# Side-chain replacements in a minibinder against a bacterial tetratricopeptide repeat protein

The target was a bacterial tetratricopeptide repeat protein.

Target sequence: MEAVSLALQLCIQGTEAEYQHRPDDARALYQQAWNSATDDYEACIAAHYVARFQDTPEETFRWNQEALNRADAVNDERVKAFYPSLYVNMGKSYEELGKVEEAKRFYALAAELGLEHQG

Starting binder sequence: SSDEDDAFAREVLNDIPELANTAEGKRLAIEFMERFLEEVPDLSDEVREAFREMIEEYREELEQ

Computed backbone of the complex, before any changes:
Amino acid sequence: MEAVSLALQLCIQGTEAEYQHRPDDARALYQQAWNSATDDYEACIAAHYVARFQDTPEETFRWNQEALNRADAVNDERVKAFYPSLYVNMGKSYEELGKVEEAKRFYALAAELGLEHQG
Amino acid sequence: SSDEDDAFAREVLNDIPELANTAEGKRLAIEFMERFLEEVPDLSDEVREAFREMIEEYREELEQ
Repeated sequence: MEAVSLALQLCIQGTEAEYQHRPDDARALYQQAWNSATDDYEACIAAHYVARFQDTPEETFRWNQEALNRADAVNDERVKAFYPSLYVNMGKSYEELGKVEEAKRFYALAAELGLEHQG
Repeated sequence: SSDEDDAFAREVLNDIPELANTAEGKRLAIEFMERFLEEVPDLSDEVREAFREMIEEYREELEQ
């Protein structure tokens, strides 16, 4: 049994800091998760959390795109369940950038996958 | 407000499967979700039930 990685534990700690109303701590913990990632799998997860605390829609988009690209690089069963969330976040990022047609495409991709996994 | 708490909780729940690819990950996910429900009290019944269902699912998987 493999131990839970430091990167994933830091993502949990960052989420706890968020609901404890410590956003600066959450941002730092998510960045530490990214810095401690050892492979594309961990990098995907860390990038997904880092995207939550960016100052601009452009930075949010870049980190959501990084997460999706890292999931594609892993390309195995571990990341299949991530894709509905990854696509929704891409859609939200495009929406914040005013790119409505791209957002609609990603929301449709998420719906196709989420419909099968949720149903 | 409870609407903001529900929205945040739904995002957290959507991300939980990222933690749960191993038995130890499932244990951490359960512990985290239990703390979340304790510390964020203004969640709707719908969201609370979604968390409880996922906790039970992972407990059953760990017992297999």

All structures and outcomes below were computed, and none was tested experimentally.

## The helix 2 face and adjoining positions

By the model's reckoning, the F32W/E39L variant bound far more weakly than the parent sequence, here the starting design. Binder Phe32 had rested against target Ile12, Thr15, Glu16 and Tyr19, while binder Glu39 had touched target Tyr19 and hydrogen-bonded to Gln20. The variant could not be placed reliably, perhaps because tryptophan needs more room and leucine cannot form that bond.

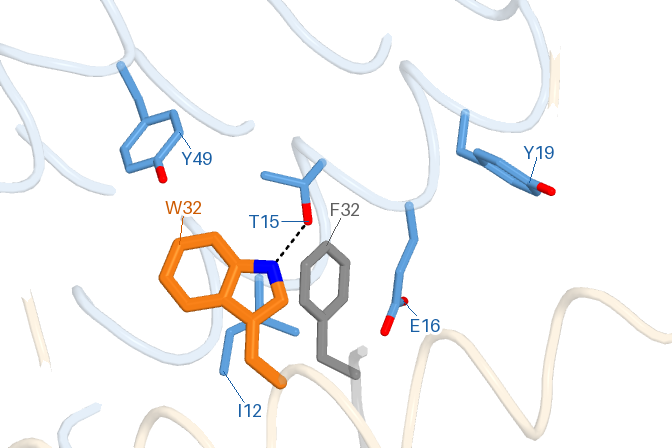
F32W beside target Ile12, Thr15, Glu16 and Tyr19, with the old side chain gray, the new one orange and target residues blue. Here and below, any dashes link polar atoms that lie close in one sampled model; the discussion ignores those that don't recur across predictions.

For N21K/E24N/E39D, the prediction was much poorer binding. In the parent sequence, binder Asn21 hydrogen-bonded to target Tyr41 and the Arg78 backbone, and binder Glu24 lay against target Val4. No dependable complex emerged. Lysine may have been repelled by target Arg78, and aspartate may have fallen short of target Gln20.

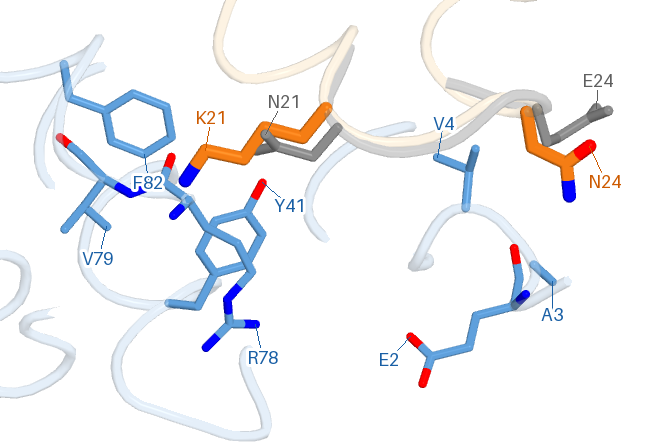
N21K/E24N overlaid on the parent pose, near target Val4, Tyr41 and Arg78.

With F8N/A23F/F32H swapped in, the binder ended up far weaker in the model. Binder Phe8 had covered target Glu18 and Tyr19, whereas binder Ala23 had no persistent partner. Making both phenylalanines polar plausibly removed hydrophobic cover around target Tyr19, although the new geometry was uncertain.

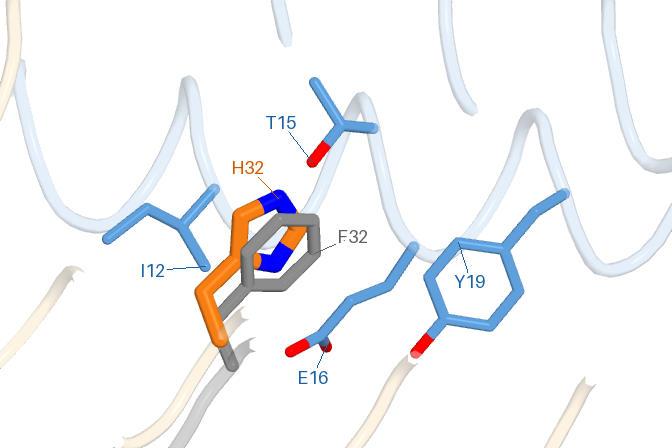
F32H beside target Ile12, Thr15, Glu16 and Tyr19.

## The end of helix 1 and neighbouring helix 2

Predicted binding strength for D15Q/E18I was lower than for the parent sequence. Binder Gln15 hydrogen-bonded to target Arg52 in place of His48. Binder Ile18 still met target Ile45 and Phe82 and added His48, but binder positions 18 and 21 both lost their hydrogen bonds to target Tyr41. A new backbone bond from binder Asn14 to target Ser85 apparently did not compensate.

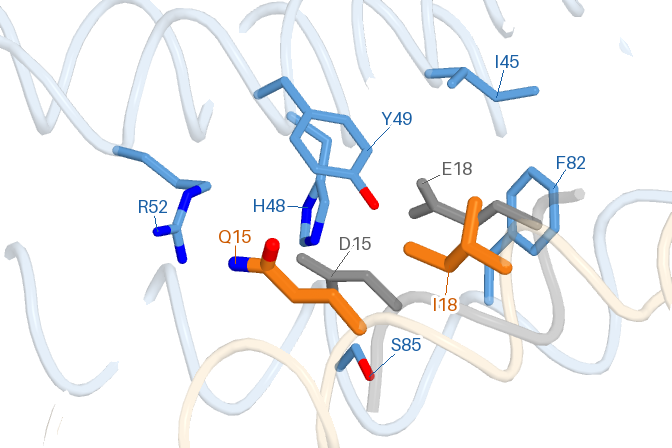
D15Q/E18I among target Ile45, His48, Tyr49, Arg52 and Phe82.

The model judged L19Y/E24G/F32A a much weaker binder than the parent sequence. Binder Leu19 had contacted target Leu8 and Ile12, a nonpolar surface where a tyrosine hydroxyl could be costly to bury. Without a trustworthy structure, this could not be separated from the truncations at binder positions 24 and 32.

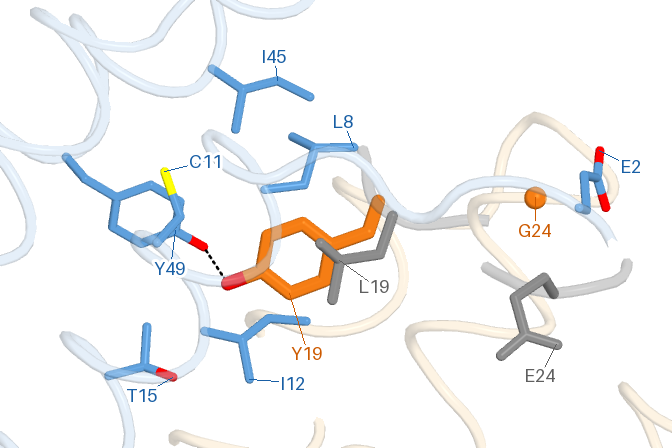
L19Y/E24G near target Glu2, Leu8, Ile12 and Tyr49.

The computed result for E18Q/L19F was improved binding. Binder Phe19 kept the leucine's contacts with target Leu8 and Ile12 and also reached Cys11, Ile45 and Tyr49, suggesting that the ring filled a hydrophobic pocket more completely. Binder Gln18 shed a negative charge while retaining the backbone bond to target Tyr41 and the packing against Ile45 and Phe82. Binder Glu24 lost contact with target Val4. Both replacements entered the parent sequence.

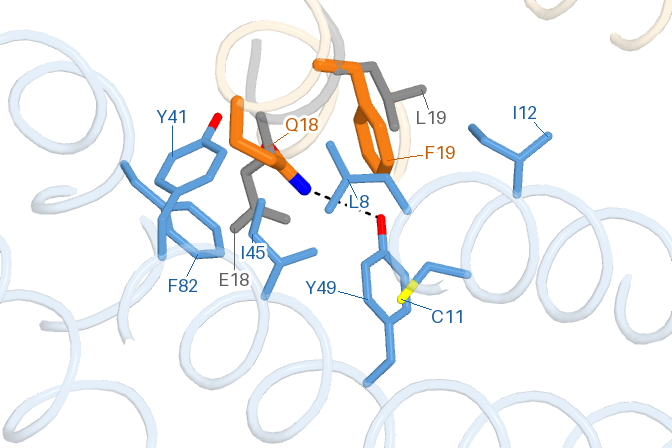
E18Q/L19F among target Leu8, Cys11, Ile12, Tyr41, Ile45, Tyr49 and Phe82.

Introducing N14Y/F19M/E24D left a far weaker predicted binder. Binder Asn14 and Glu24 had touched target Leu115 and Glu2, respectively. The new contacts were unresolved, but flexible methionine may have substituted poorly for the broad, rigid ring of binder Phe19.

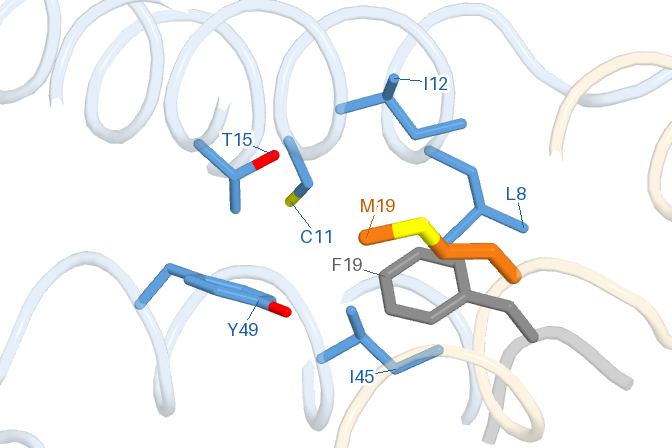
F19M near target Leu8, Cys11, Ile12, Ile45 and Tyr49.

Modelled affinity for N14I/F19I/E39Y fell far below that of the parent sequence, and no clear binding mode was found. Short, branched isoleucine may not have spanned the pocket between target Leu8 and Tyr49, while tyrosine displaced the carboxylate that had bonded to target Gln20.

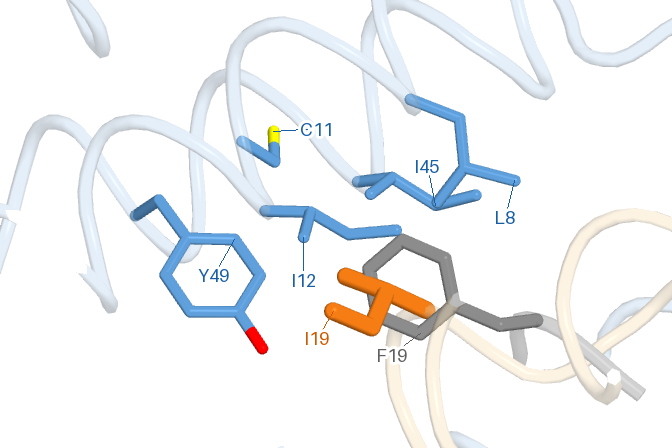
F19I beside target Leu8, Cys11, Ile12, Ile45 and Tyr49.

According to the model, E24G/L28M/F32A bound more strongly than the parent sequence. Binder Met28 preserved the leucine's contacts with target Val4 and Ile12, and its longer chain added Leu8 and Gln9. Binder Ala32 retained only target Ile12, and binder Gly24 merely grazed target Glu2 and Val4. A salt bridge from binder Glu11 to target Lys92 disappeared, as did packing of binder Asp15 against target His48. Methionine's reach may have outweighed these losses, though it was not tested alone. This variant became the parent sequence, and its tolerance of E24G/F32A pointed to L19Y as the likelier liability earlier.

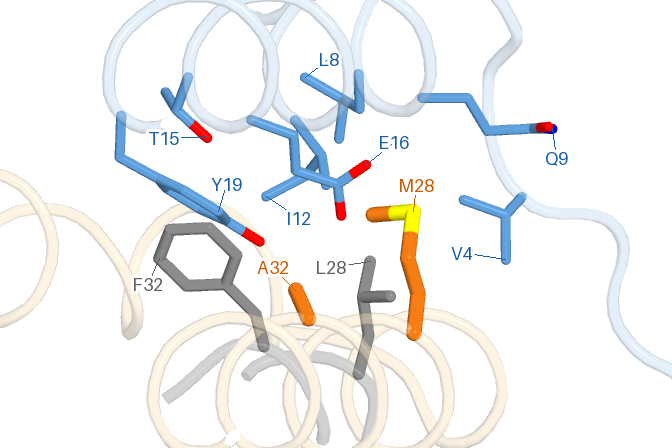
L28M/F32A near target Val4, Leu8, Gln9, Ile12 and Tyr19.

## The hydrophobic pocket and the contacts around target Tyr19

For D5E/F19H/E39K, the calculation gave much poorer binding and no settled placement. Binder Asp5 had only brushed target His21, so the other replacements were likelier causes. Histidine offered a smaller, polar ring to the pocket, and lysine reversed the charge facing target Tyr19 and Gln20.

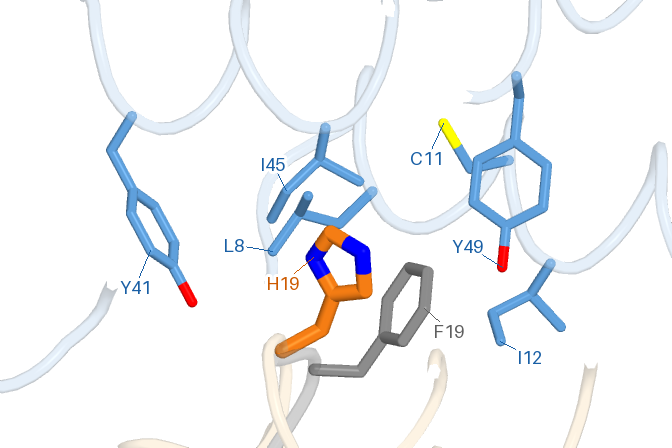
F19H overlaid on the parent pose, near target Leu8, Ile12, Ile45 and Tyr49.

Once F19A/F36K was swapped in, the binder was predicted to be far weaker. Its position was uncertain, but alanine presumably left most of the pocket empty, while lysine removed the aromatic ring that binder Phe36 had set against target Tyr19.

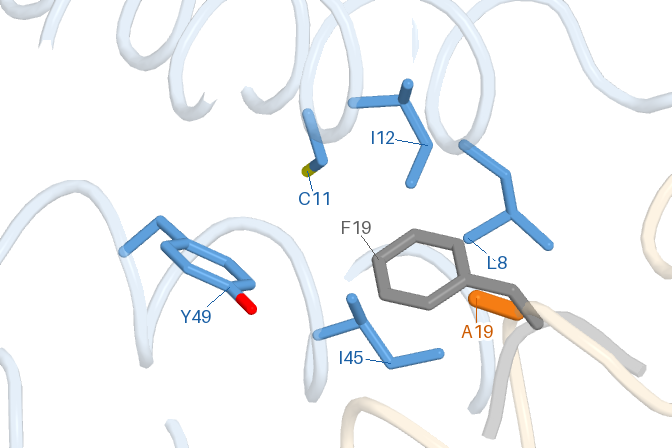
F19A overlaid on the parent pose, beside target Leu8, Cys11, Ile12, Ile45 and Tyr49.

Binding of D5A/F19Y/N21A appeared far weaker in the model than that of the parent sequence, and no reliable complex was obtained. Tyrosine again brought a hydroxyl to a largely nonpolar site, and alanine could not reproduce the side-chain bonding of binder Asn21 beside target Tyr41. Either could have contributed.

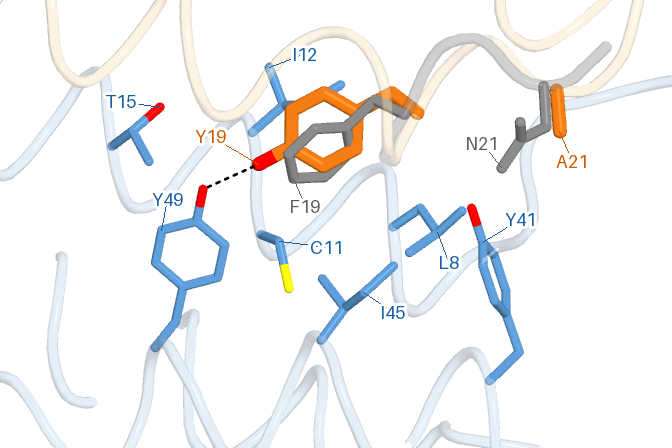
F19Y/N21A near target Leu8, Ile12, Tyr41, Ile45 and Tyr49.

## Helix 1 and the loop beside target Tyr41

By the model's estimate, D15I/E39Q was a much weaker binder than the parent sequence. Binder Asp15 had hydrogen-bonded to target His48 and Tyr49, whereas isoleucine offered only packing against target Ile12, Ile45 and Tyr49. Binder Gln39 stayed on target Tyr19 without bonding to Gln20. The binder shifted, breaking its Glu11 salt bridge to target Arg52 and its Gln18 backbone bond to target Tyr41. New packing elsewhere seemed a poor exchange for these directional interactions.

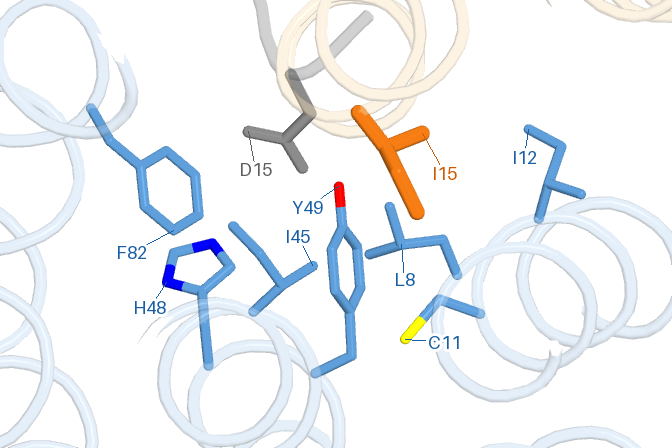
D15I among target Ile12, Ile45, His48 and Tyr49.

The predicted outcome of F8Y/Q18E was much poorer binding. Binder Tyr8 kept target Glu18 and Tyr19 as partners, trading packing against Thr15 and Arg52 for a hydrogen bond to the Thr15 backbone. Binder Glu18 made the same contacts as glutamine. These modest differences did not explain so large a decline, although restoring a charge beside target Ile45 and Phe82 may have been unfavorable.

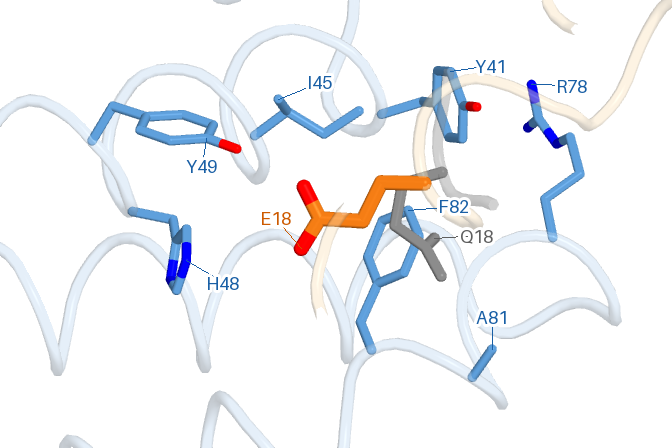
Q18E near target Tyr41, Ile45 and Phe82.

With N14A/N21L/E49A in place, the binder came out stronger in the prediction. Binder Leu21 gave up the asparagine's hydrogen bond to target Tyr41 and instead lay against that residue, still touching Arg78. Binder Gln18 gained a second hydrogen bond to target Tyr41, which may thus have acquired nonpolar cover while keeping a polar partner. Binder Ala14 scarcely reached target Ser85, and binder position 49, in helix 3, had no lasting contact before or after. All three replacements were carried forward.

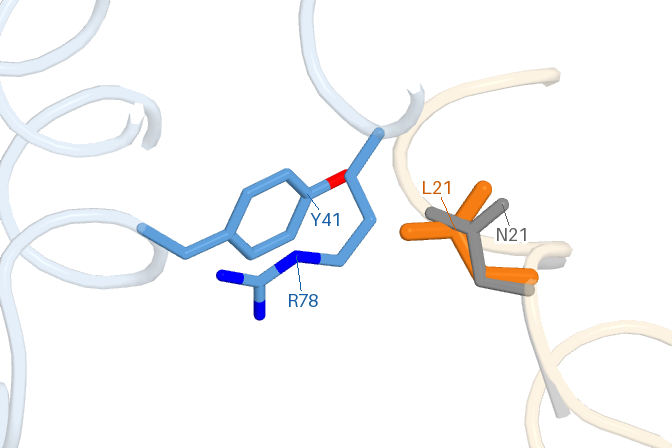
N21L beside target Tyr41 and Arg78.

Computed affinity for Q18M/F19H/M28L was far lower than for the new parent sequence. The structure was indeterminate, but each replacement plausibly cost something. Methionine lacked the amide that bonded to target Tyr41, histidine brought polarity to the pocket, and leucine at binder position 28 had previously not reached target Leu8 or Gln9.

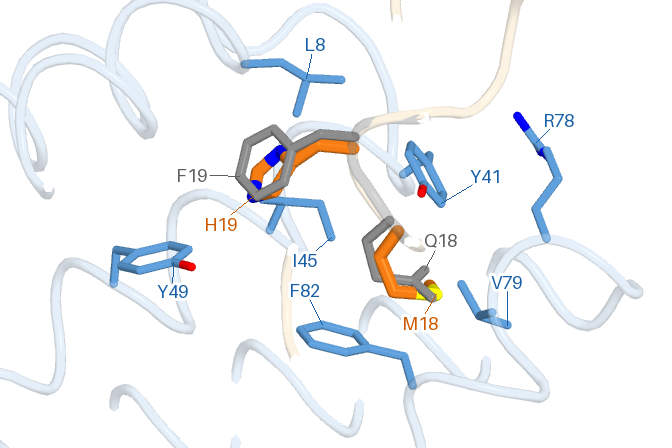
Q18M/F19H overlaid on the parent pose, near target Leu8, Tyr41, Ile45 and Phe82.

The model rated F8Y/F19W a far weaker binder than the parent sequence and could not position it with confidence. Tryptophan may have been too bulky for the pocket that held binder Phe19. However, F8Y had already appeared in an unfavorable variant and could have shared responsibility.

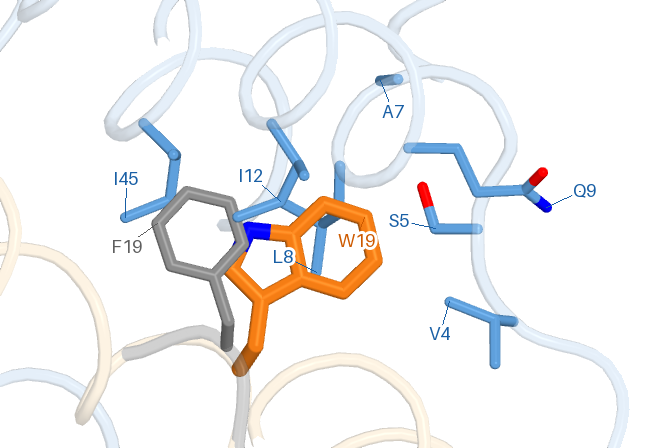
F19W overlaid on the parent pose, near target Val4, Leu8, Ile12 and Ile45.

For D15Y/L21Y/F36M, the prediction was sharply reduced binding, without a well-defined complex. Tyrosine replaced the compact carboxylate bonded to target His48 and Tyr49, possibly crowding that site. The other replacements put a larger side chain beside target Tyr41 and removed a ring from beside target Tyr19.

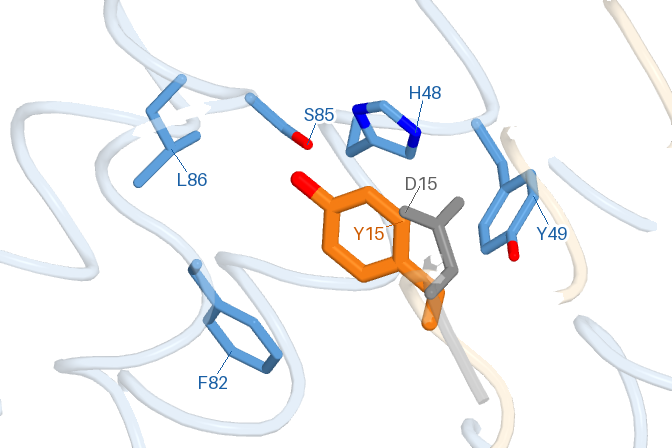
D15Y near target His48, Tyr49, Phe82 and Ser85.

Swapping in Q18F/F19L/T22H produced a far weaker binder in the model, docked in a different arrangement. Binder Phe18 spread across target Ile45, His48, Tyr49, Phe82, Ser85 and Leu86 but made no hydrogen bond to Tyr41. Binder Leu19 rested on target Thr15 instead of filling the pocket, and both new residues formed backbone bonds to target Tyr49. Binder His22 met target Val4 and Ile12, whereas threonine had only skimmed Glu2. The new contacts apparently did not make up for those lost.

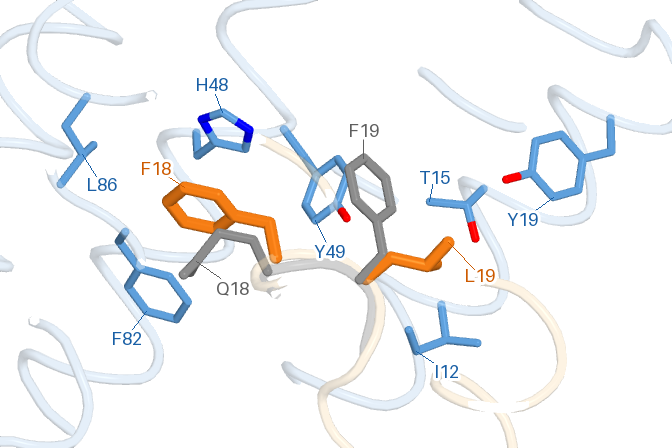
Q18F/F19L with the parent binder overlaid on the new pose, near target Thr15, His48, Tyr49 and Phe82.

## The interface as a whole

The best design carried N14A/E18Q/L19F/N21L/E24G/L28M/F32A/E49A. It had a confidently modelled interface and was predicted to bind far better than the starting design.

Final binder sequence: SSDEDDAFAREVLADIPQFALTAGGKRMAIEAMERFLEEVPDLSDEVRAAFREMIEEYREELEQ

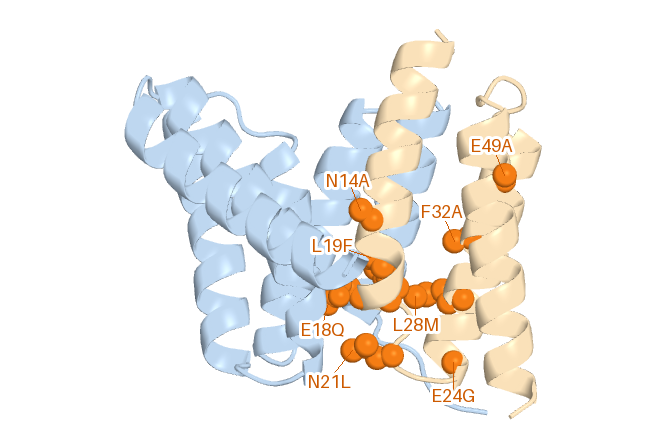
The final complex, with the target pale blue, the binder pale orange and side chains that differ from the start shown as orange spheres.

Because replacements were always made in groups, preferences at single positions remained inferences. The predictions favored a hydrophobic centre, with binder Phe19 among target Leu8, Cys11, Ile12, Ile45 and Tyr49, and the long, flexible binder Met28 alongside. Around it they favored a small carboxylate, binder Asp15, at target His48 and Tyr49, and a neutral amide and an aliphatic side chain, binder Gln18 and Leu21, at target Tyr41. Small residues sufficed at binder positions 14, 24 and 32.

The favored design also kept binder Phe8, Phe36 and Val40 against target Tyr19, binder Glu39 bonded to target Gln20, and salt bridges from binder Glu11 and Arg35 to target Arg52 and Glu16, respectively. The predictions argued against smaller, more polar or bulkier substitutes for binder Phe19, against replacing binder Phe8, Phe36 or Glu39, and against giving up the hydrogen bonds of binder positions 15 and 18 for extra hydrophobic contact.